The target is a HIT domain-containing protein from Candidatus Woesebacteria.

Target sequence: MNCDVCPFLNNFGRTITQTKFWKVDINENQEYLGRSFVSLKRHCGSLSELTKDEWLDFSELVRKLESCFKRTFDAKLINWSCLMNNAFKEKTANPHIHWHVRPRYERDVKFAGLTFKDPEFGSHYARGQDRIFLQPEDVLIKIIKELKENL

Starting minibinder sequence: MLTELEQKIALYKEARRRAYEMVKSGQKNATFSIKTPKGKEITFSASELDILSDQLSLLRLARRALRQ

Computed backbone of the complex, before any changes:
């Protein structure tokens, strides 16, 4: 089975936190500081097939994560999207539920010797290559550590 | 599994590159296709630039996990 998410579910080198059913991994692209993936721990391709326990667990994770981003970096809101569009580029689609989590900021954030910006705050998140902000492992590890301290 | 993942990363890198060029030239709704090594064609739209960037990050996370 060819799934883009399953390969990283049991690797914790980029993991911020996990719950019974969900795993949170930092995204290498930090165009929005703290940007991460929240992935379901079992292979399932539709939100309508989530169990009640999985939804309740997700609701608690959302509460913890949003509080965490606000405490850690002064995030103002979080954009959540479950898209999976790329799984359908192949004729035999095999989507796996994952959320894109984009914390949004009214002010620049200085962290780890860098400045993280959100100049389009109040508008749709940026979709151009000029906003890509790939970070090396040492910066990603610092972000993870800071978030973990505020969970 | 790693070889197939590397091919998929290369595919999406090329798709992202072409989509970006089309957006910069004002052709944000243009579509294009890339042929995979297995001979199948996959169609992309320049309007999907952010989705292509998201997919690359996901695939690279998977690659890192498999190399560990």

All structures and binding changes described here are computed predictions, not measurements.

Taken together, the first mutations, S57N and R64Q, are predicted to disfavor binding. The binder's Ser57 hydrogen-bonds to target Asn27, whereas the longer asparagine bonds to the backbone of target Glu28. Binder Gln64 trades arginine's salt bridge with target Glu137 and packing against Arg14 for a hydrogen bond to Asn11. Either exchange could be responsible, and the starting sequence remains the working design.

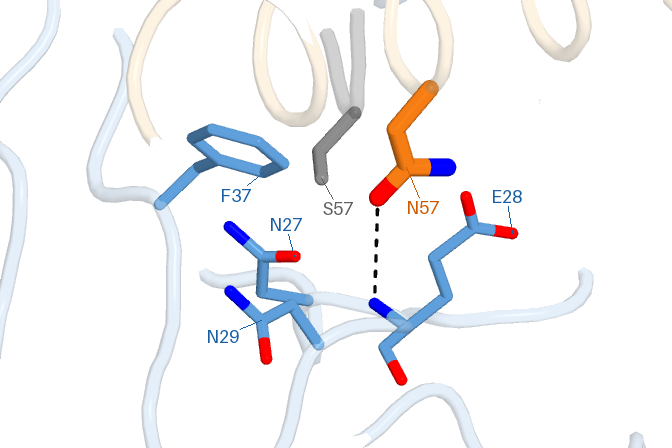
S57N beside target Asn27 and Glu28, with the old side chain gray, the new one orange and target residues blue. These views use one predicted model apiece and draw its polar contacts as dashes; the description keeps to bonds found in a majority of the models.

Once R16W and I42V are introduced, the predicted interaction is essentially unaltered. Tryptophan at binder position 16 rests against target Ile132, which arginine only grazes, and valine preserves the contact with target Lys89. The added nonpolar surface brings no evident benefit, so neither mutation is kept.

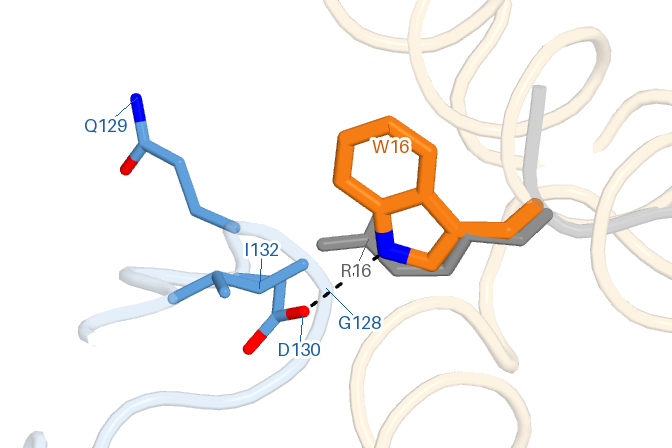
R16W near target Gln129, Asp130 and Ile132.

When I42V with R60Y is compared with the working design, the predicted advantage goes to the working design. Binder Tyr60 still lies against target Glu28 but cannot form arginine's salt bridge to it. Because I42V was tolerated in the previous pair, the lost charge pairing is the likelier cause.

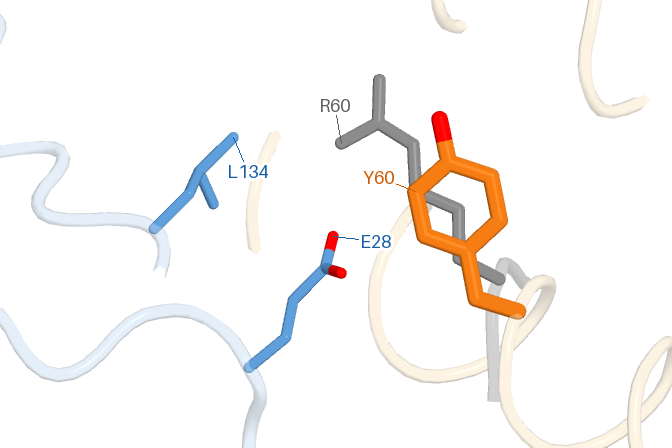
R60Y with target Glu28 and Leu134.

As a pair, Y12Q and S57N are expected to disfavor binding strongly. In the working design, Tyr12 lies against target Asn86 and Ser57 bonds to target Asn27, but the variant cannot be placed reliably on the target. S57N did less harm alongside R64Q, which suggests that losing the aromatic ring adds to the damage.

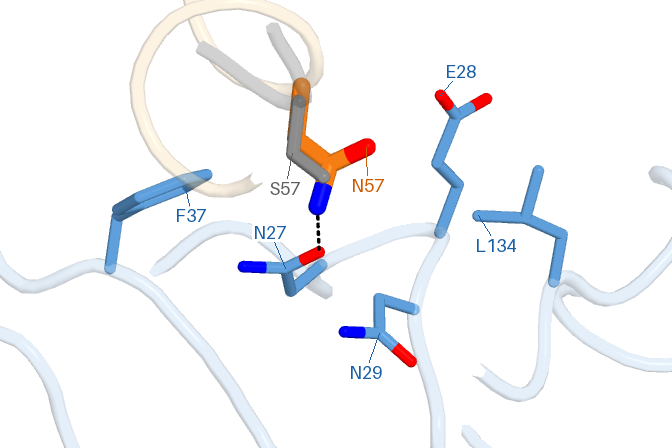
S57N among target Asn27, Glu28, Asn29 and Phe37.

With E4R and K40E in place, the modelled interaction strengthens. Neither original residue holds a steady contact with the target. Binder Arg4 now forms a salt bridge with target Asp4 and hydrogen bonds to Asn2 and the Cys3 backbone, while binder Glu40 meets target Glu90 and Lys91, bonding to the latter's backbone. Both charge reversals plausibly help by engaging target loops, and both enter the working design.

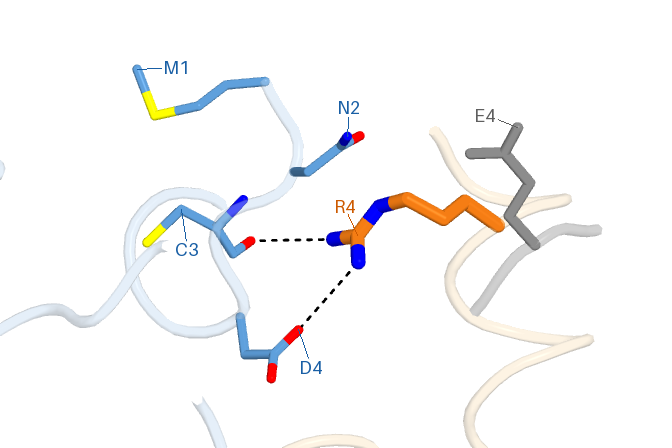
E4R beside target Asn2, Cys3 and Asp4.

Set against this new working design, L61D with A62L is at a large predicted disadvantage. Binder Leu61 ordinarily nestles among target Phe8, Arg14, Asp25 and Phe37, and binder Ala62 touches target Pro7. The variant yields no trustworthy arrangement to inspect, but burying a carboxylate beside two aromatic rings and another acid should be costly, and leucine may crowd the proline.

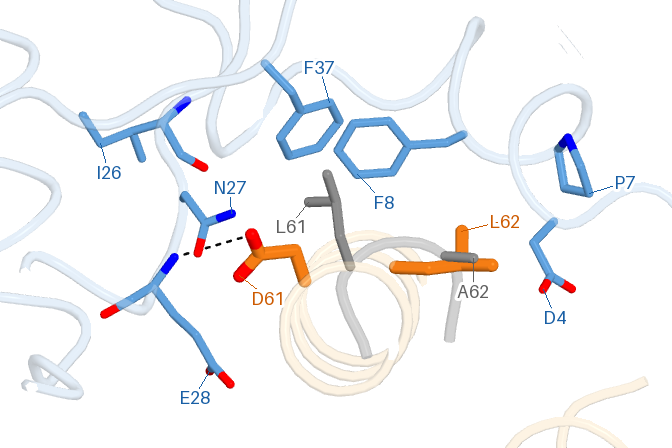
L61D and A62L near target Pro7, Phe8 and Phe37.

In combination, R4K and I42N are predicted to disfavor binding. Binder Lys4 retains the positive charge yet loses arginine's contacts, merely brushing target Met1, and binder Asn42 scarcely reaches target Lys89. Equal charge does not guarantee equal contacts, although the thinner packing at position 42 could just as well explain the result.

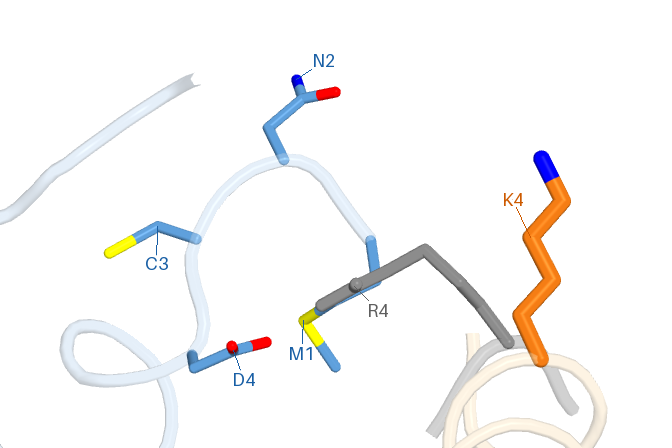
R4K with target residues Met1 through Asp4.

Once I42L and L61E are made, the computed interaction weakens sharply. Binder residue 42 shifts from target Lys89 to Glu90. Binder Glu61 gains a salt bridge with target Arg14 and still touches Phe8, but loses Asp25 and Phe37. Both variants with an acid at position 61 fare badly, suggesting that a new charge pair cannot replace leucine's hydrophobic fit.

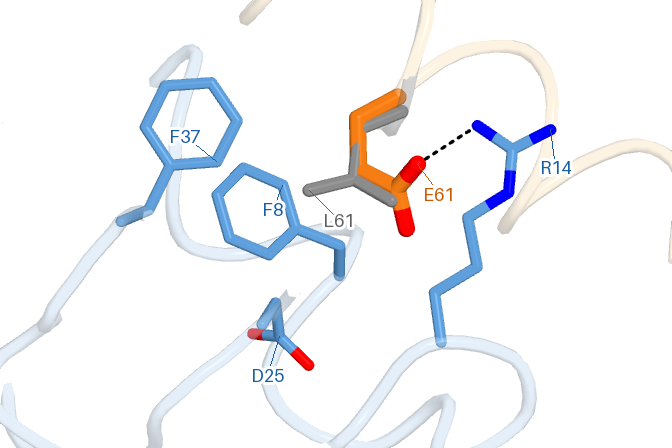
L61E among target Phe8, Arg14, Asp25 and Phe37.

D54G with A62V, compared with the working design, trails by a wide margin in predicted binding. Binder Asp54 normally forms salt bridges with target Arg35 and Arg102 and lies against His100. Glycine removes that side chain and tends to loosen helices, while valine adds bulk beside target Pro7. No dependable complex emerges, so these explanations remain inferences.

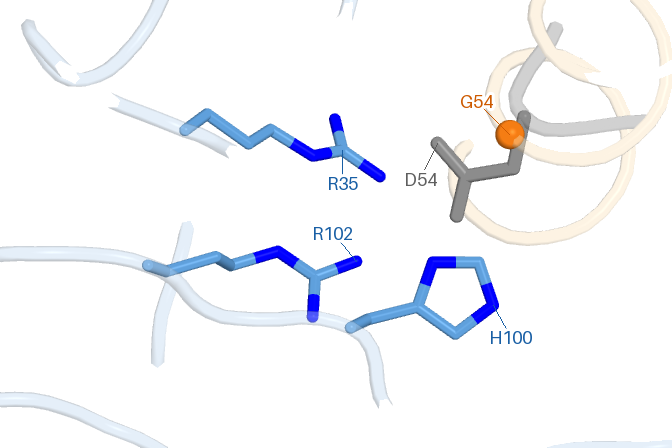
D54G with target Arg35, His100 and Arg102.

Taken together, I42T and S57I are expected to disfavor binding. Binder Ser57, which bonds to target Glu28 in the current working design, gives way to an isoleucine touching target Asn29, Phe37 and Leu134. Binder Thr42 still meets target Lys89, but nearby binder Glu40 releases target Lys91. The added packing apparently fails to repay the lost hydrogen bonds.

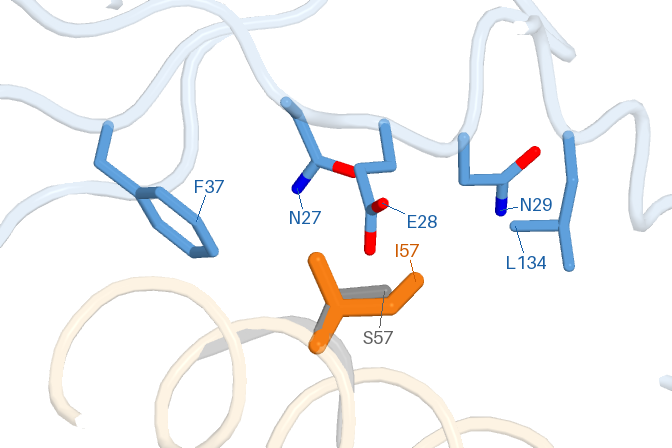
S57I near target Glu28, Asn29, Phe37 and Leu134.

After I51E and S53D are introduced, the predicted interaction strengthens. Binder residue 51 keeps its backbone hydrogen bond to target Asn86, and binder residue 53 stays against target Ile132. The visible gain is a hydrogen bond from binder Tyr12 to target Asn86. The added acids may suit basic target residues such as Arg127, but the contacts do not settle the cause. Both mutations join the working design.

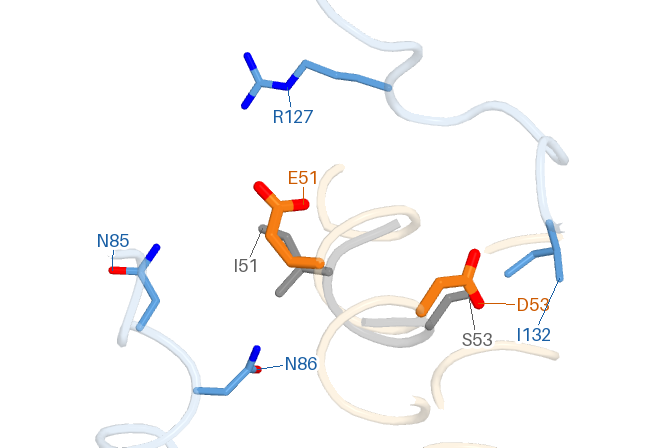
I51E and S53D with target Asn86, Arg127 and Ile132.

R16D with R64Y versus the updated working design is a predicted tie. Binder residue 16 exchanges a salt bridge with target Asp130 for a hydrogen bond to Gln129. Binder Tyr64 gives up the bridge to target Glu137 but replaces a like-charge approach to Arg14 with a hydrogen bond, and binder Asp53 gains a bridge to target Arg35. Gains and losses seem to cancel, and the pair is not adopted.

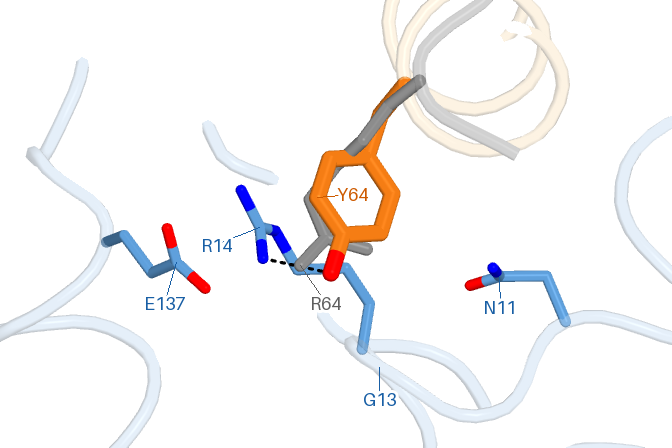
R64Y beside target Gly13, Arg14 and Glu137.

Jointly, E40Q and L59N are computed to disfavor binding. Binder Gln40 loses glutamate's hold on target Glu90 and Lys91, and binder residue 59 moves from target Asp4 to Phe8. The whole binder sits differently, which makes the loss hard to assign to either position.

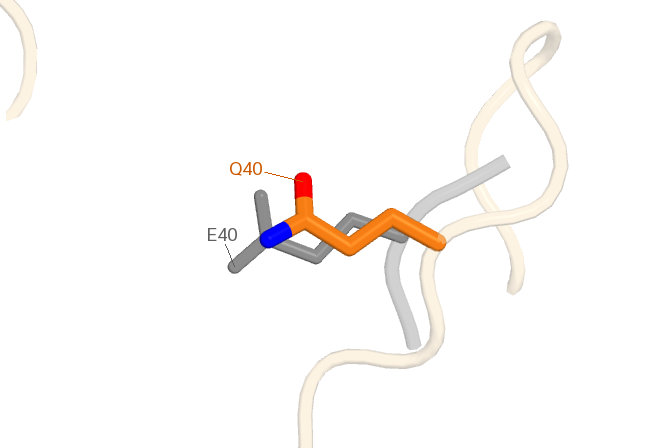
E40Q, with the old binder laid onto the new pose.

With Y20Q and A65L introduced, the modelled interaction weakens greatly. Binder residue 20 leaves target Asp130 to bond with Gln129, while binder Leu65 retains alanine's contacts with target Phe8 and Asn11 and adds Gly13. Elsewhere, binder Leu58 and Ala62 lose target His98 and Pro7, respectively. The larger side chain at 65 may prop the helix away from the surface, though Y20Q could also contribute.

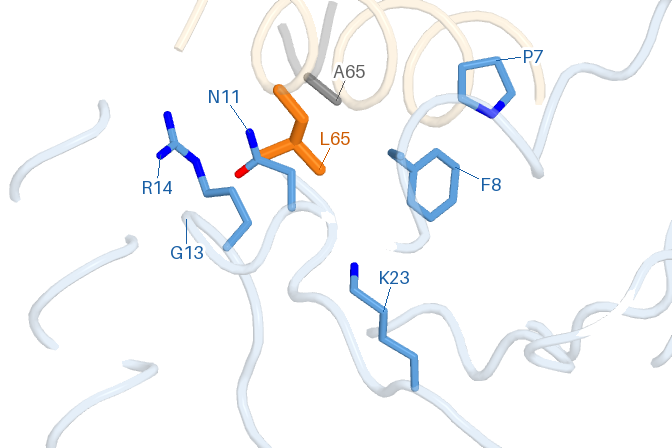
A65L near target Pro7, Phe8, Asn11 and Gly13.

Against the working design, R4I with V23L comes out about even in predicted binding. Binder Ile4 abandons arginine's contacts with target Asn2, Cys3 and Asp4, while binder Leu23 settles against target Gly128, which valine hardly reaches. Either the new packing compensates, or Arg4 matters less than its contacts suggest. The working design is unchanged.

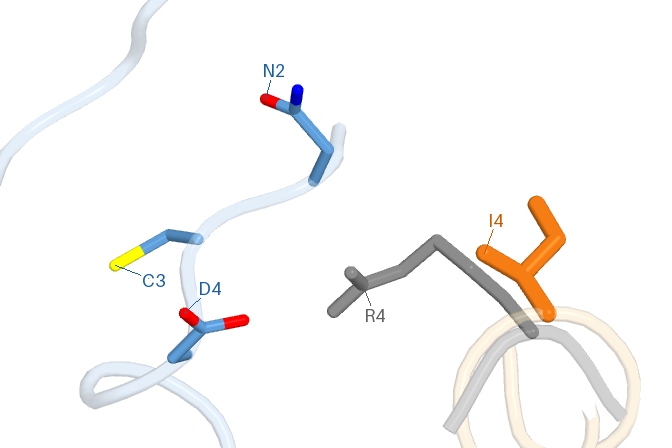
R4I with target Asn2, Cys3 and Asp4.

Taken as a pair, L58Q and A65M are predicted to disfavor binding severely, and the binder finds no reliable placement. Its Leu58 normally sits among target Val5, Phe8, Phe37 and His98, a largely nonpolar site that would poorly satisfy a glutamine amide. Methionine at binder position 65, like leucine before it, may also be too large.

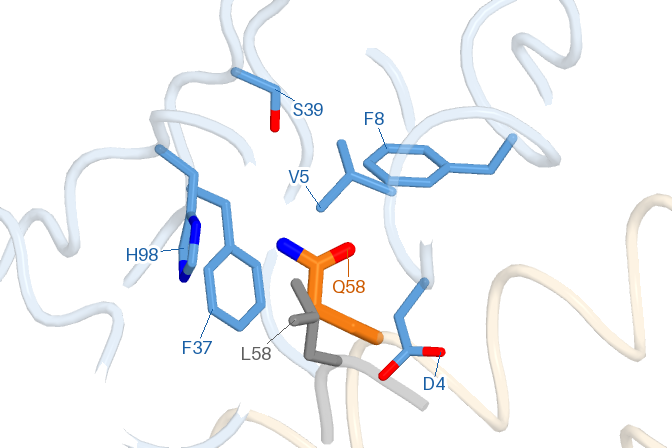
L58Q among target Val5, Phe8, Phe37 and His98.

Once R4E and E51I restore two starting residues, the predicted interaction weakens. Binder Glu4 makes no lasting contact and carries the same charge as target Asp4. Binder Ile51 keeps the backbone bond to target Asn86, but binder Tyr12 loses touch with that residue. This agrees with the earlier gains without separating the two positions.

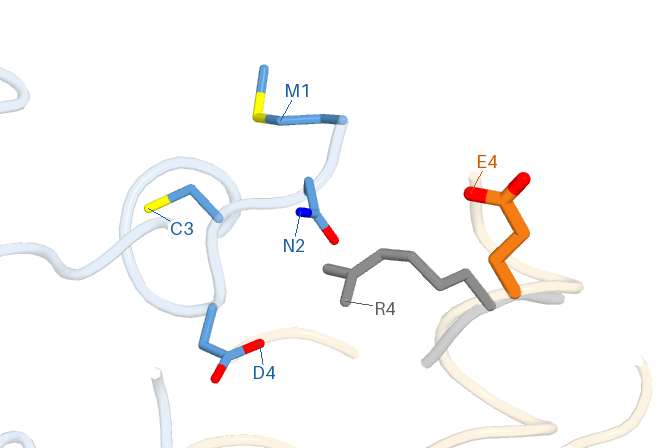
R4E beside target Asn2, Cys3 and Asp4.

Comparing Y12K and D54P with the working design gives the working design a large predicted advantage. The mutations remove both the ring that meets target Asn86 and the carboxylate that pairs with target Arg35 and Arg102, and proline probably distorts the binder's second helix. As with the earlier replacement of binder Asp54, no credible binding geometry results.

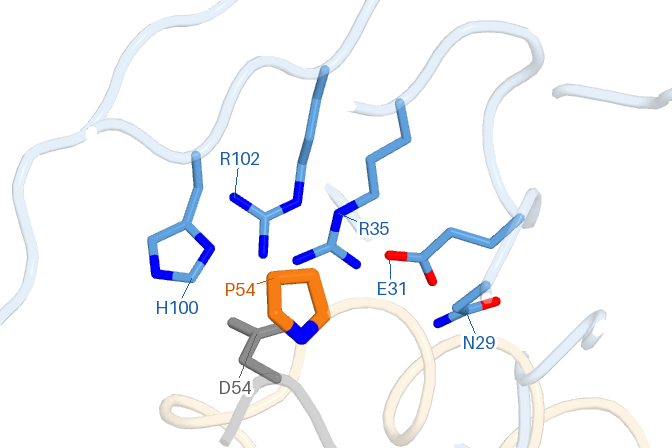
D54P near target Arg35, His100 and Arg102, with the variant laid onto the earlier design's pose.

Together, Y12L and L59R are expected to disfavor binding. Binder Leu12 lacks tyrosine's ring and hydroxyl and no longer engages target Asn86. Binder Arg59 might seem a natural partner for target Asp4, which leucine touches, but it lies against target Pro7 and Phe8 in a shifted complex. Either mutation could drive that rearrangement, and neither is kept.

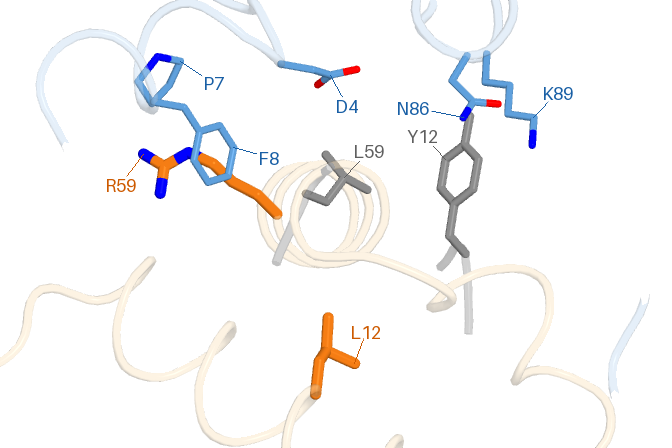
L59R and Y12L with target Asp4, Pro7, Phe8 and Asn86.

The best design overall carries E4R, K40E, I51E and S53D. Its interface is modelled with confidence, and it is predicted to bind better than the starting design.

Final sequence: MLTRLEQKIALYKEARRRAYEMVKSGQKNATFSIKTPKGEEITFSASELDELDDQLSLLRLARRALRQ

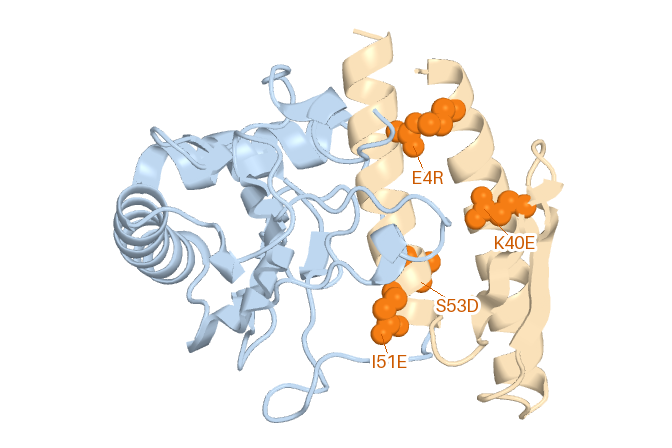
The final complex, with the target pale blue, the binder pale orange and side chains that differ from the start as orange spheres.

Because the mutations came in pairs, the preferences of single positions are inferred. The predictions favor an interface centered on the binder's second helix, with an aspartate at 54 facing target Arg35 and Arg102, and leucines at 58 and 61 covering target Phe8 and Phe37. Around these, they favor small binder residues (Ser57, Ala62 and Ala65), leucine at 59, and an arginine at 60 to pair with target Glu28.

At the periphery, the predictions favor binder Tyr12 against target Asn86 and a nonpolar residue such as binder Ile42 against target Lys89. They also favor binder Arg4 with Glu40, reaching the target loops around Asp4 and Lys91, and the binder's acidic pair Glu51 and Asp53. Binder positions 16, 23 and 64 appear more accommodating. The changes to avoid are polar or charged replacements for the central leucines, glycine or proline at 54, and extra bulk where the helix lies close to the target, even when that bulk adds contacts.